# Shaping a minibinder against a DUF2023 domain

Our target was a DUF2023 domain-containing protein from the FCB group of bacteria: MNVFLHHIYEYEKGIRKLVLHTLHKKHEEFVINRLKSCDIPYIIQYLDNDRFNVFFGNELCIATLERIGNKPLNRFSPEEDFILGIMLGYDRLIQCERYLKTSNKKEKQNESFDKLRINNRKYAVNG

We began with this 63-residue minibinder: MKPFSKKQKAQLEVILADEYQDYKDEIYARLAQTSDPEERAELYEDLVQGEAEYLGYLAQYLN

The site took in the target's N-terminal residues, Met1 to His6, the strand residues His21, Leu23 and Arg51, and a helix bearing Lys26, His27, Phe30 and Arg34. The binder faced it with two helices and an N-terminal loop.

Every structure and outcome here was computed rather than measured, so the binding effects may be mistaken. Each candidate was made from the best design so far, the parent, and compared with it.

## 1. Glu19 to Lys

Glu19, in the binder's first helix, packed against the target's Val3 and Leu23 and hydrogen-bonded to its His21 and Phe4 backbone. Lysine here seemed strongly unfavorable to predicted binding, and no reliable complex emerged. Lysine cannot accept hydrogen bonds as a carboxylate does, which probably explained the loss.

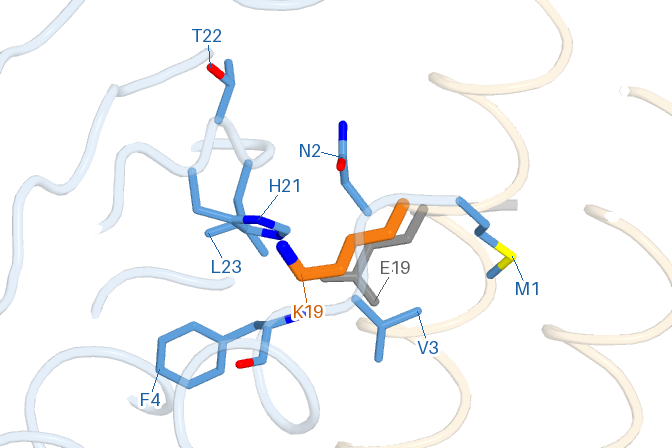
Glu19 to Lys near the target's Val3, Phe4 and His21, with the old side chain gray, the new one orange and target residues blue. In every panel, a dashed line is a polar contact in that particular model; some don't hold up in repeat predictions, and the text doesn't count them.

## 2. Glu53 to Ala and Tyr54 to Ile

In the second helix, Glu53 grazed the target's Met1 and Tyr54 rested against it. For this pair, predicted binding was far lower, with no dependable placement. Smaller side chains may have left Met1 uncovered, though we could not blame either substitution individually.

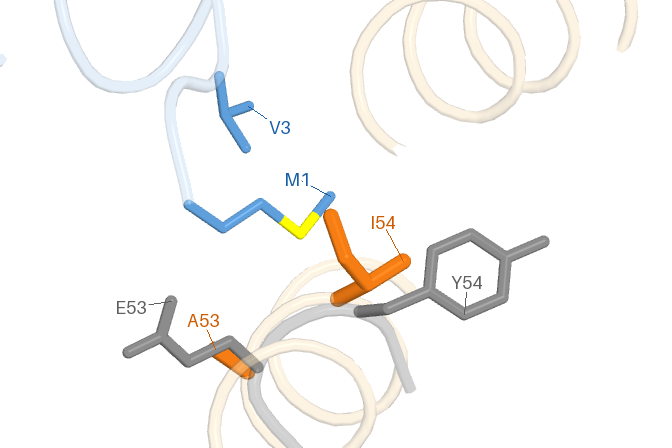
Glu53 to Ala and Tyr54 to Ile beside the target's Met1 and Val3.

## 3. Tyr57 to Asn

Tyr57, also in the second helix, lay against the target's Val3 and His6. The modelled interaction suffered badly with asparagine, and the binder's position became uncertain. A short amide presumably could not replace the ring's broad packing surface.

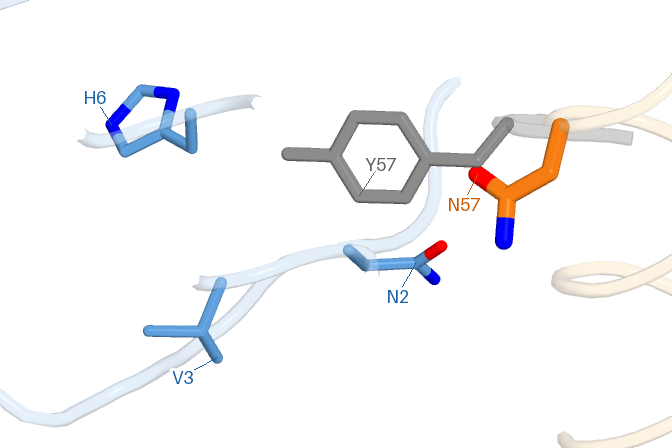
Tyr57 to Asn near the target's Asn2, Val3 and His6.

## 4. Glu19 to Ser and Tyr57 to Asn

This candidate changed both the glutamate bonded to the target's His21 and Phe4 and the tyrosine covering its His6. The computed interface was plausibly much less stable, with no convincing arrangement. Asn57 had been very costly alone, so we learned little about serine.

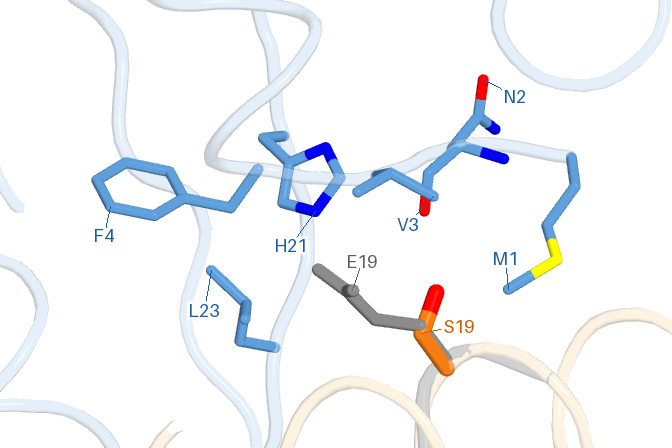
Glu19 to Ser near the target's Val3, Phe4 and His21.

## 5. Asp18 to Asn

Asp18, in the first helix, formed a salt bridge with the target's Lys26 and a hydrogen bond with its His27. Asparagine appeared highly unfavorable to predicted binding, leaving no trustworthy complex. It kept nearly the same shape, so the missing negative charge was the likely cause.

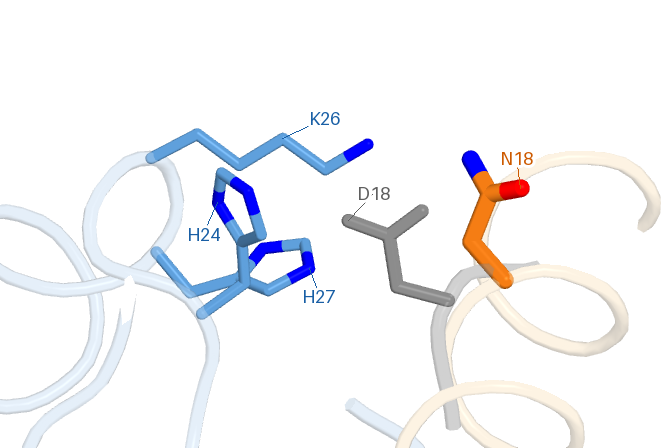
Asp18 to Asn beside the target's Lys26 and His27.

## 6. Gln60 to Arg

Gln60, late in the second helix, had no lasting contact with the target. With arginine, predicted binding was higher, and this candidate became the parent. Arg60 made no lasting contact either, so the contacts did not explain the gain.

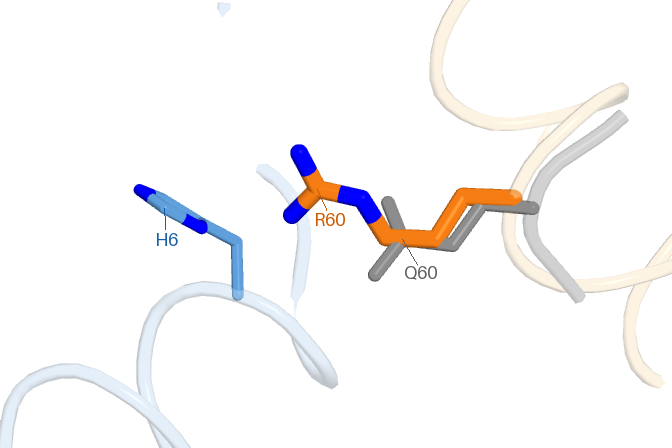
Gln60 to Arg near the target's His6.

## 7. Met1 to Asp and Glu19 to Ile

The binder's own Met1 brushed the target's Arg34, while Glu19 bonded to the target's His21 and Phe4 backbone. The predicted interaction suffered severely, and no reliable placement remained. Isoleucine's inability to make those bonds was a likely factor, but the substitutions were not tested separately.

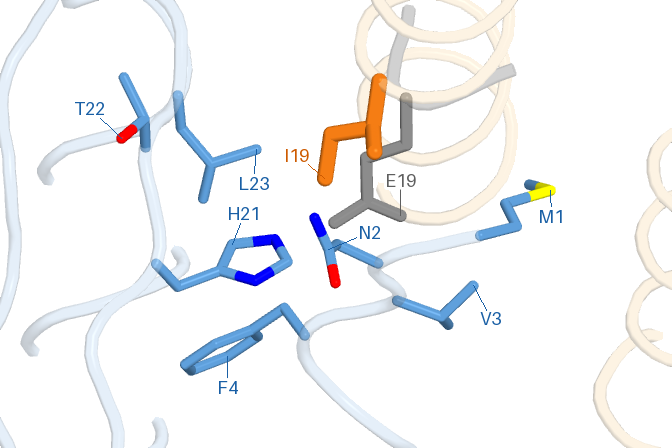
Glu19 to Ile near the target's Val3, Phe4, His21 and Leu23.

## 8. Glu19 to Val

Here the glutamate, which combined hydrogen bonds with packing on the target's Val3 and Leu23, was changed alone. The modelled interface was plausibly far less stable, and the docking was uncertain. Despite the nonpolar neighbors, a short hydrophobic group apparently could not stand in for glutamate's reach and polar tip.

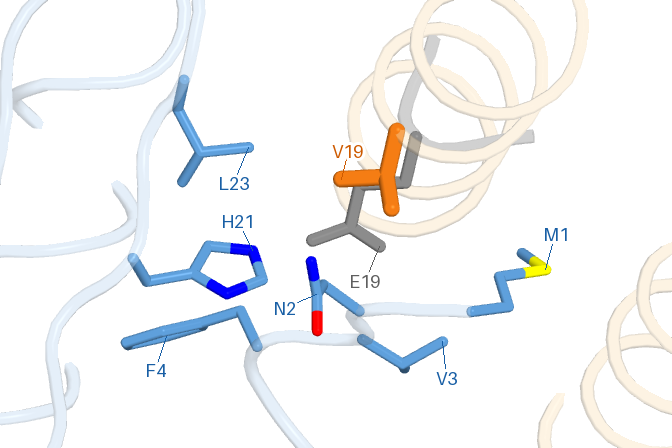
Glu19 to Val near the target's Val3, Phe4, His21 and Leu23.

## 9. Lys6 to Glu

Lys6, early in the first helix, did not consistently touch the target. Reversing its charge seemed inconsequential for predicted binding, and we kept the parent. Glu6 also stayed clear of the target, which probably explained the tolerance.

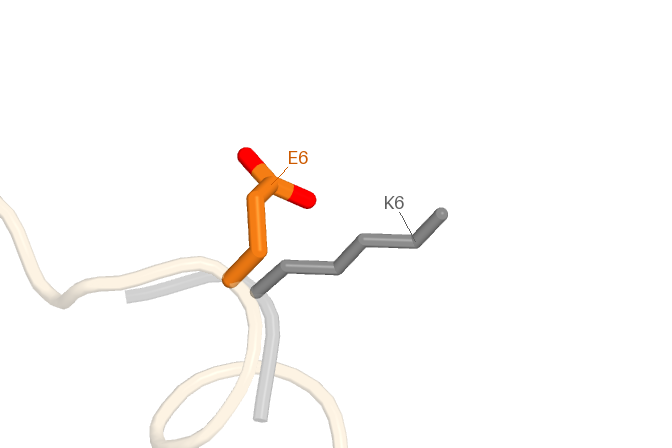
Lys6 to Glu, with no target residue close enough to draw.

## 10. Phe4 to Lys

The binder's Phe4, in its N-terminal loop, packed against the target's Leu5 and Arg34. With lysine, computed binding was much lower, and no credible complex formed. We had probably lost hydrophobic packing while placing a positive charge beside an arginine.

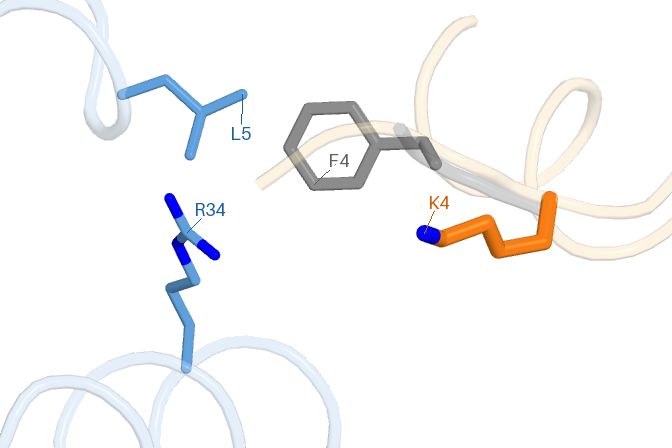
The binder's Phe4 to Lys beside the target's Leu5 and Arg34.

## 11. Gln8 to Glu

Gln8, in the first helix, only just reached the target's Phe30. The predicted interaction benefited from glutamate, and this candidate became the parent, carrying Arg60 with it. Glu8 packed against Phe30 and formed a salt bridge with the target's Arg34, the likely source of the gain.

Elsewhere, the binder's Met1 settled against the target's Ile8, Glu12 and Arg34. The target's Met1 lost its backbone hydrogen bond to Glu53 and its packing with Tyr54.

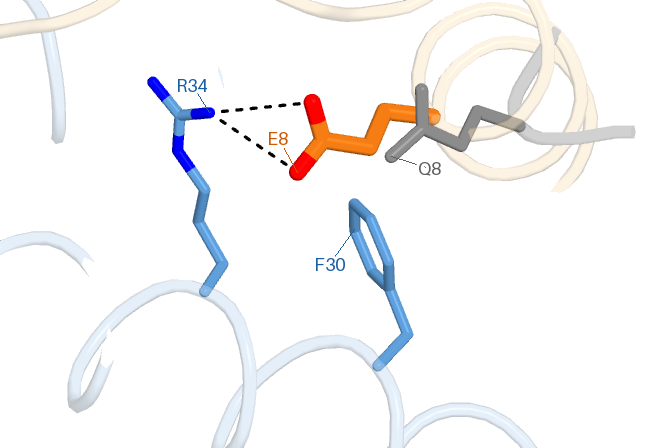
Gln8 to Glu beside the target's Phe30 and Arg34.

## 12. Lys7 to Gln and Leu58 to Gln

Neither Lys7, in the first helix, nor Leu58, in the second, was in regular contact with the target. After both substitutions the modelled interface was plausibly more stable, and the pair was carried into a new parent.

Neither glutamine engaged the target. The binder's Pro3 backbone gained a hydrogen bond to the target's Arg34, while the binder's Met1, Lys2 and Leu16 lost contacts with Arg34, Ser37 and Val3, respectively. That exchange offered no clear explanation, and neither substitution could take sole credit.

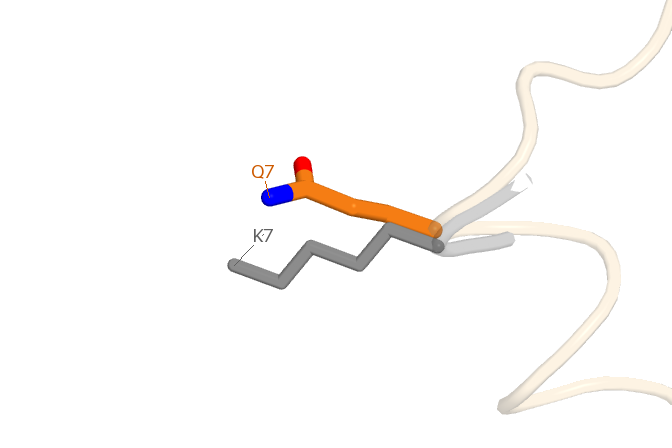
Lys7 to Gln, with no target residue within drawing range.

## 13. Tyr28 to Arg

Tyr28, in the first helix, had no persistent partner on the target. Arginine seemed to make little difference to predicted binding, so the parent stayed. Arg28 found no partner either. The binder's Tyr61 and Leu62 gained packing on the target's Tyr9 and Leu5, perhaps offsetting the loss of Pro3's bond to Arg34.

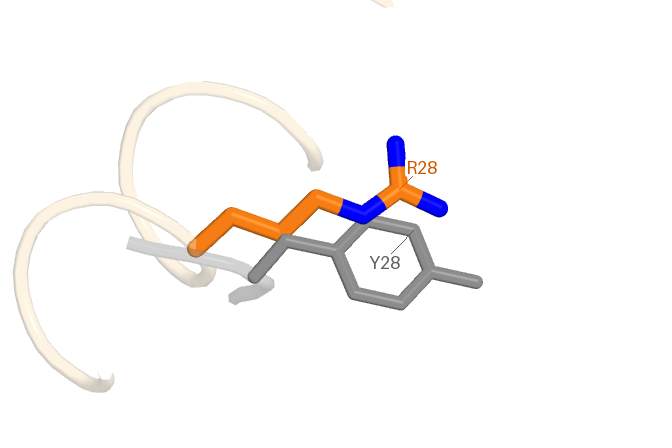
Tyr28 to Arg, with no target residue near enough to show.

## 14. Tyr57 to Asp

In this parent, Tyr57 packed against the target's Val3 and His6 and also hydrogen-bonded to His6. For aspartate, predicted binding was far lower. Asp57 merely grazed the target's Asn2. The binder's Met1 gained a backbone bond to the target's Glu12 but left Cys38 and Ile40, and the binder's Phe4 left Ile8. As with asparagine, a small polar group seemed unable to fill the ring's place.

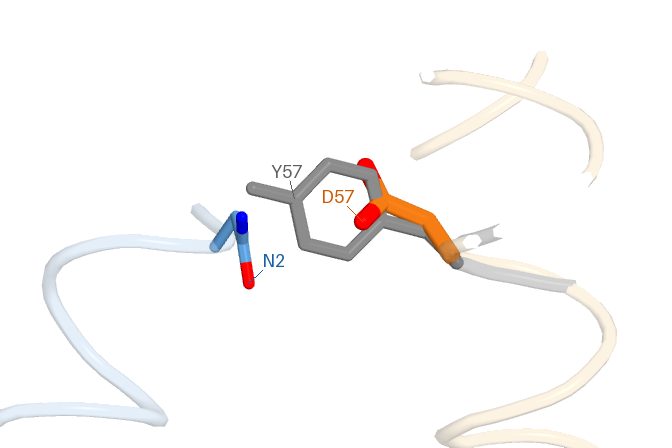
Tyr57 to Asp near the target's Asn2.

## 15. Glu19 to Val

We met this substitution again in the newer parent, where Glu19 still packed on the target's Val3 and bonded to its His21 and Phe4 backbone. The computed interaction suffered heavily, again without a reliable complex. Gains elsewhere apparently could not cover for those hydrogen bonds.

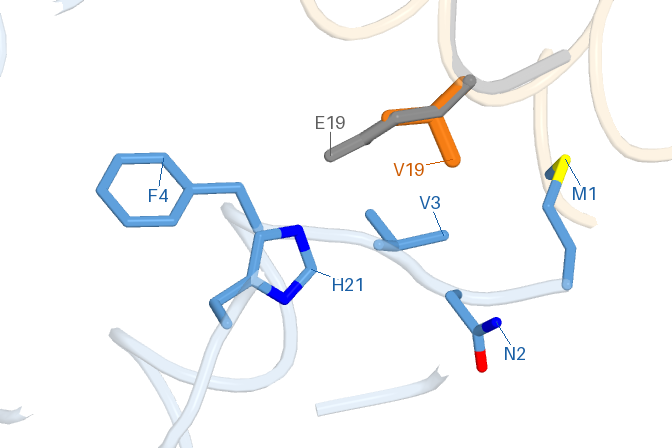
Glu19 to Val near the target's Val3, Phe4 and His21.

## 16. Asp18 to Asn

Asp18 likewise still paired with the target's Lys26 and His27. With asparagine, the predicted interface was plausibly much less stable, and its geometry was uncertain. The same result in a second background strengthened the inference that the charge mattered.

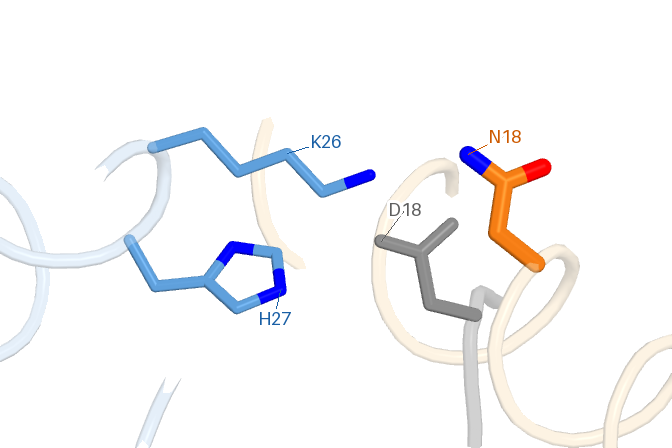
Asp18 to Asn next to the target's Lys26 and His27.

## 17. Gly50 to Ala and Leu55 to Glu

In the second helix, Gly50 lightly touched the target's Met1, and Leu55 had no regular contact. Together the substitutions appeared inconsequential for modelled binding and were not kept. Ala50 remained marginal and Glu55 stayed off the target. The binder's Leu16 regained the target's Val3, and Glu53 its bond to the Met1 backbone, without evident benefit.

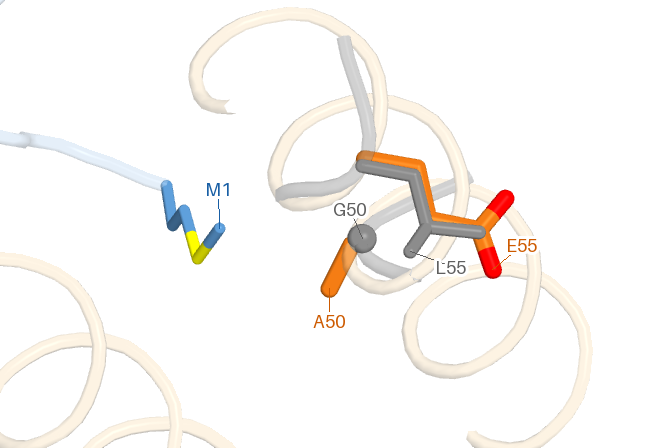
Gly50 to Ala and Leu55 to Glu, with the target's Met1.

## 18. Ile15 to Val

Ile15, in the first helix, nestled among the target's Phe4, Leu23, His27 and Phe30. For valine, predicted binding was lower. Val15 kept His27 and Phe30 but lost Phe4 and Leu23, suggesting that one carbon fewer left the pocket underfilled. The binder's Phe4 also lost the target's Ile8, and new contacts from Leu16 and Glu53 did not compensate.

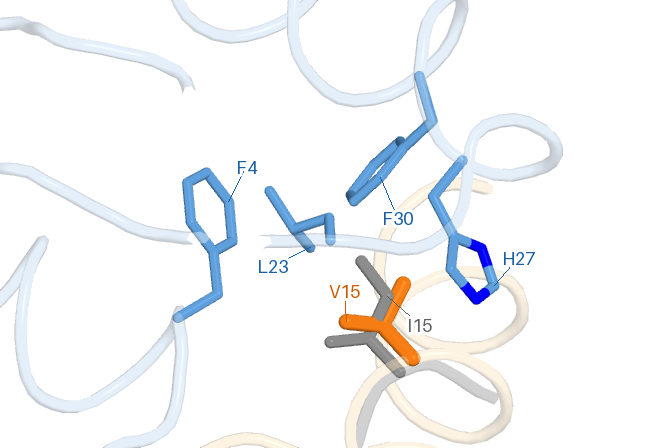
Ile15 to Val among the target's Phe4, Leu23, His27 and Phe30.

## 19. Tyr20 to Trp

Tyr20, in the first helix, rested against the target's Met1. The predicted interaction was essentially unaffected by tryptophan, and the parent stood. Trp20 packed on Met1 too, so either ring apparently served. The binder's Lys2 and Leu62 gained contacts with the target's Ser37 and Leu5, while Pro3 lost its bond to Arg34.

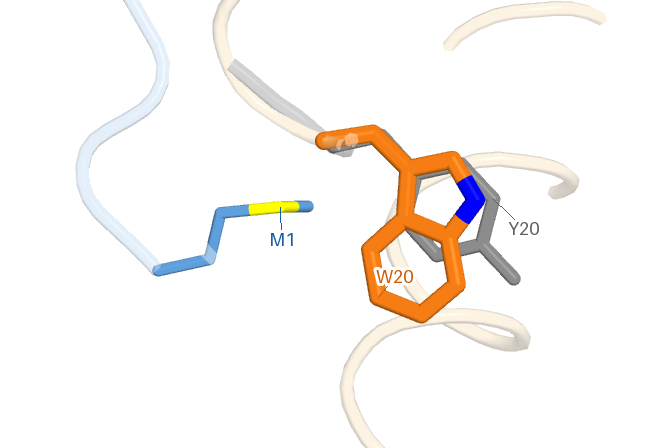
Tyr20 to Trp beside the target's Met1.

## What this target wants from a binder

Candidate 12 was the best overall, carrying Lys7 to Gln, Gln8 to Glu, Leu58 to Gln and Gln60 to Arg. Its interface was modelled with confidence, and it was predicted to bind far better than the starting design.

Its sequence was: MKPFSKQEKAQLEVILADEYQDYKDEIYARLAQTSDPEERAELYEDLVQGEAEYLGYQARYLN

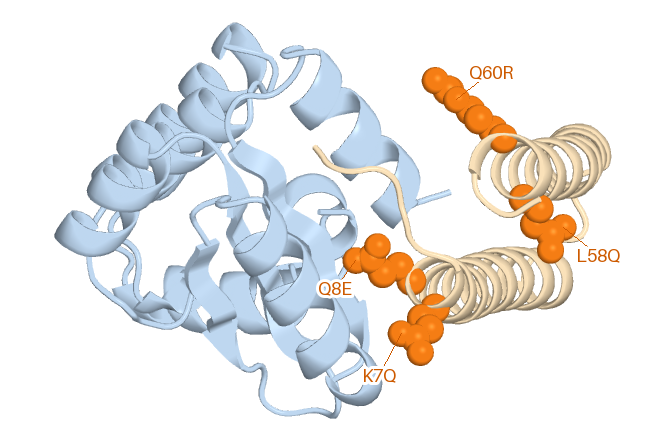
The whole final complex, with the target pale blue, the binder pale orange and side chains that differ from the start as orange spheres.

The predictions favored carboxylates along the binder's first helix: Glu8 facing the target's Arg34, Asp18 facing Lys26 and His27, and Glu19 reaching His21 and the Phe4 backbone. The binder's Asp22 also paired with the target's Arg51, but was never varied.

They also favored substantial side chains for packing: Ile15 in the pocket by the target's Leu23 and Phe30, the binder's Phe4 against Arg34 and nearby nonpolar residues, and Tyr57 over Val3 and His6. Position 20 accepted either tyrosine or tryptophan against the target's Met1.

The predictions argued against neutralizing Asp18, replacing Glu19, shortening Ile15, putting lysine at position 4, placing a small polar residue at 57, or trimming Glu53 and Tyr54 together. Positions without steady target contact were more forgiving, and some changes there improved predicted binding for reasons the contacts did not reveal.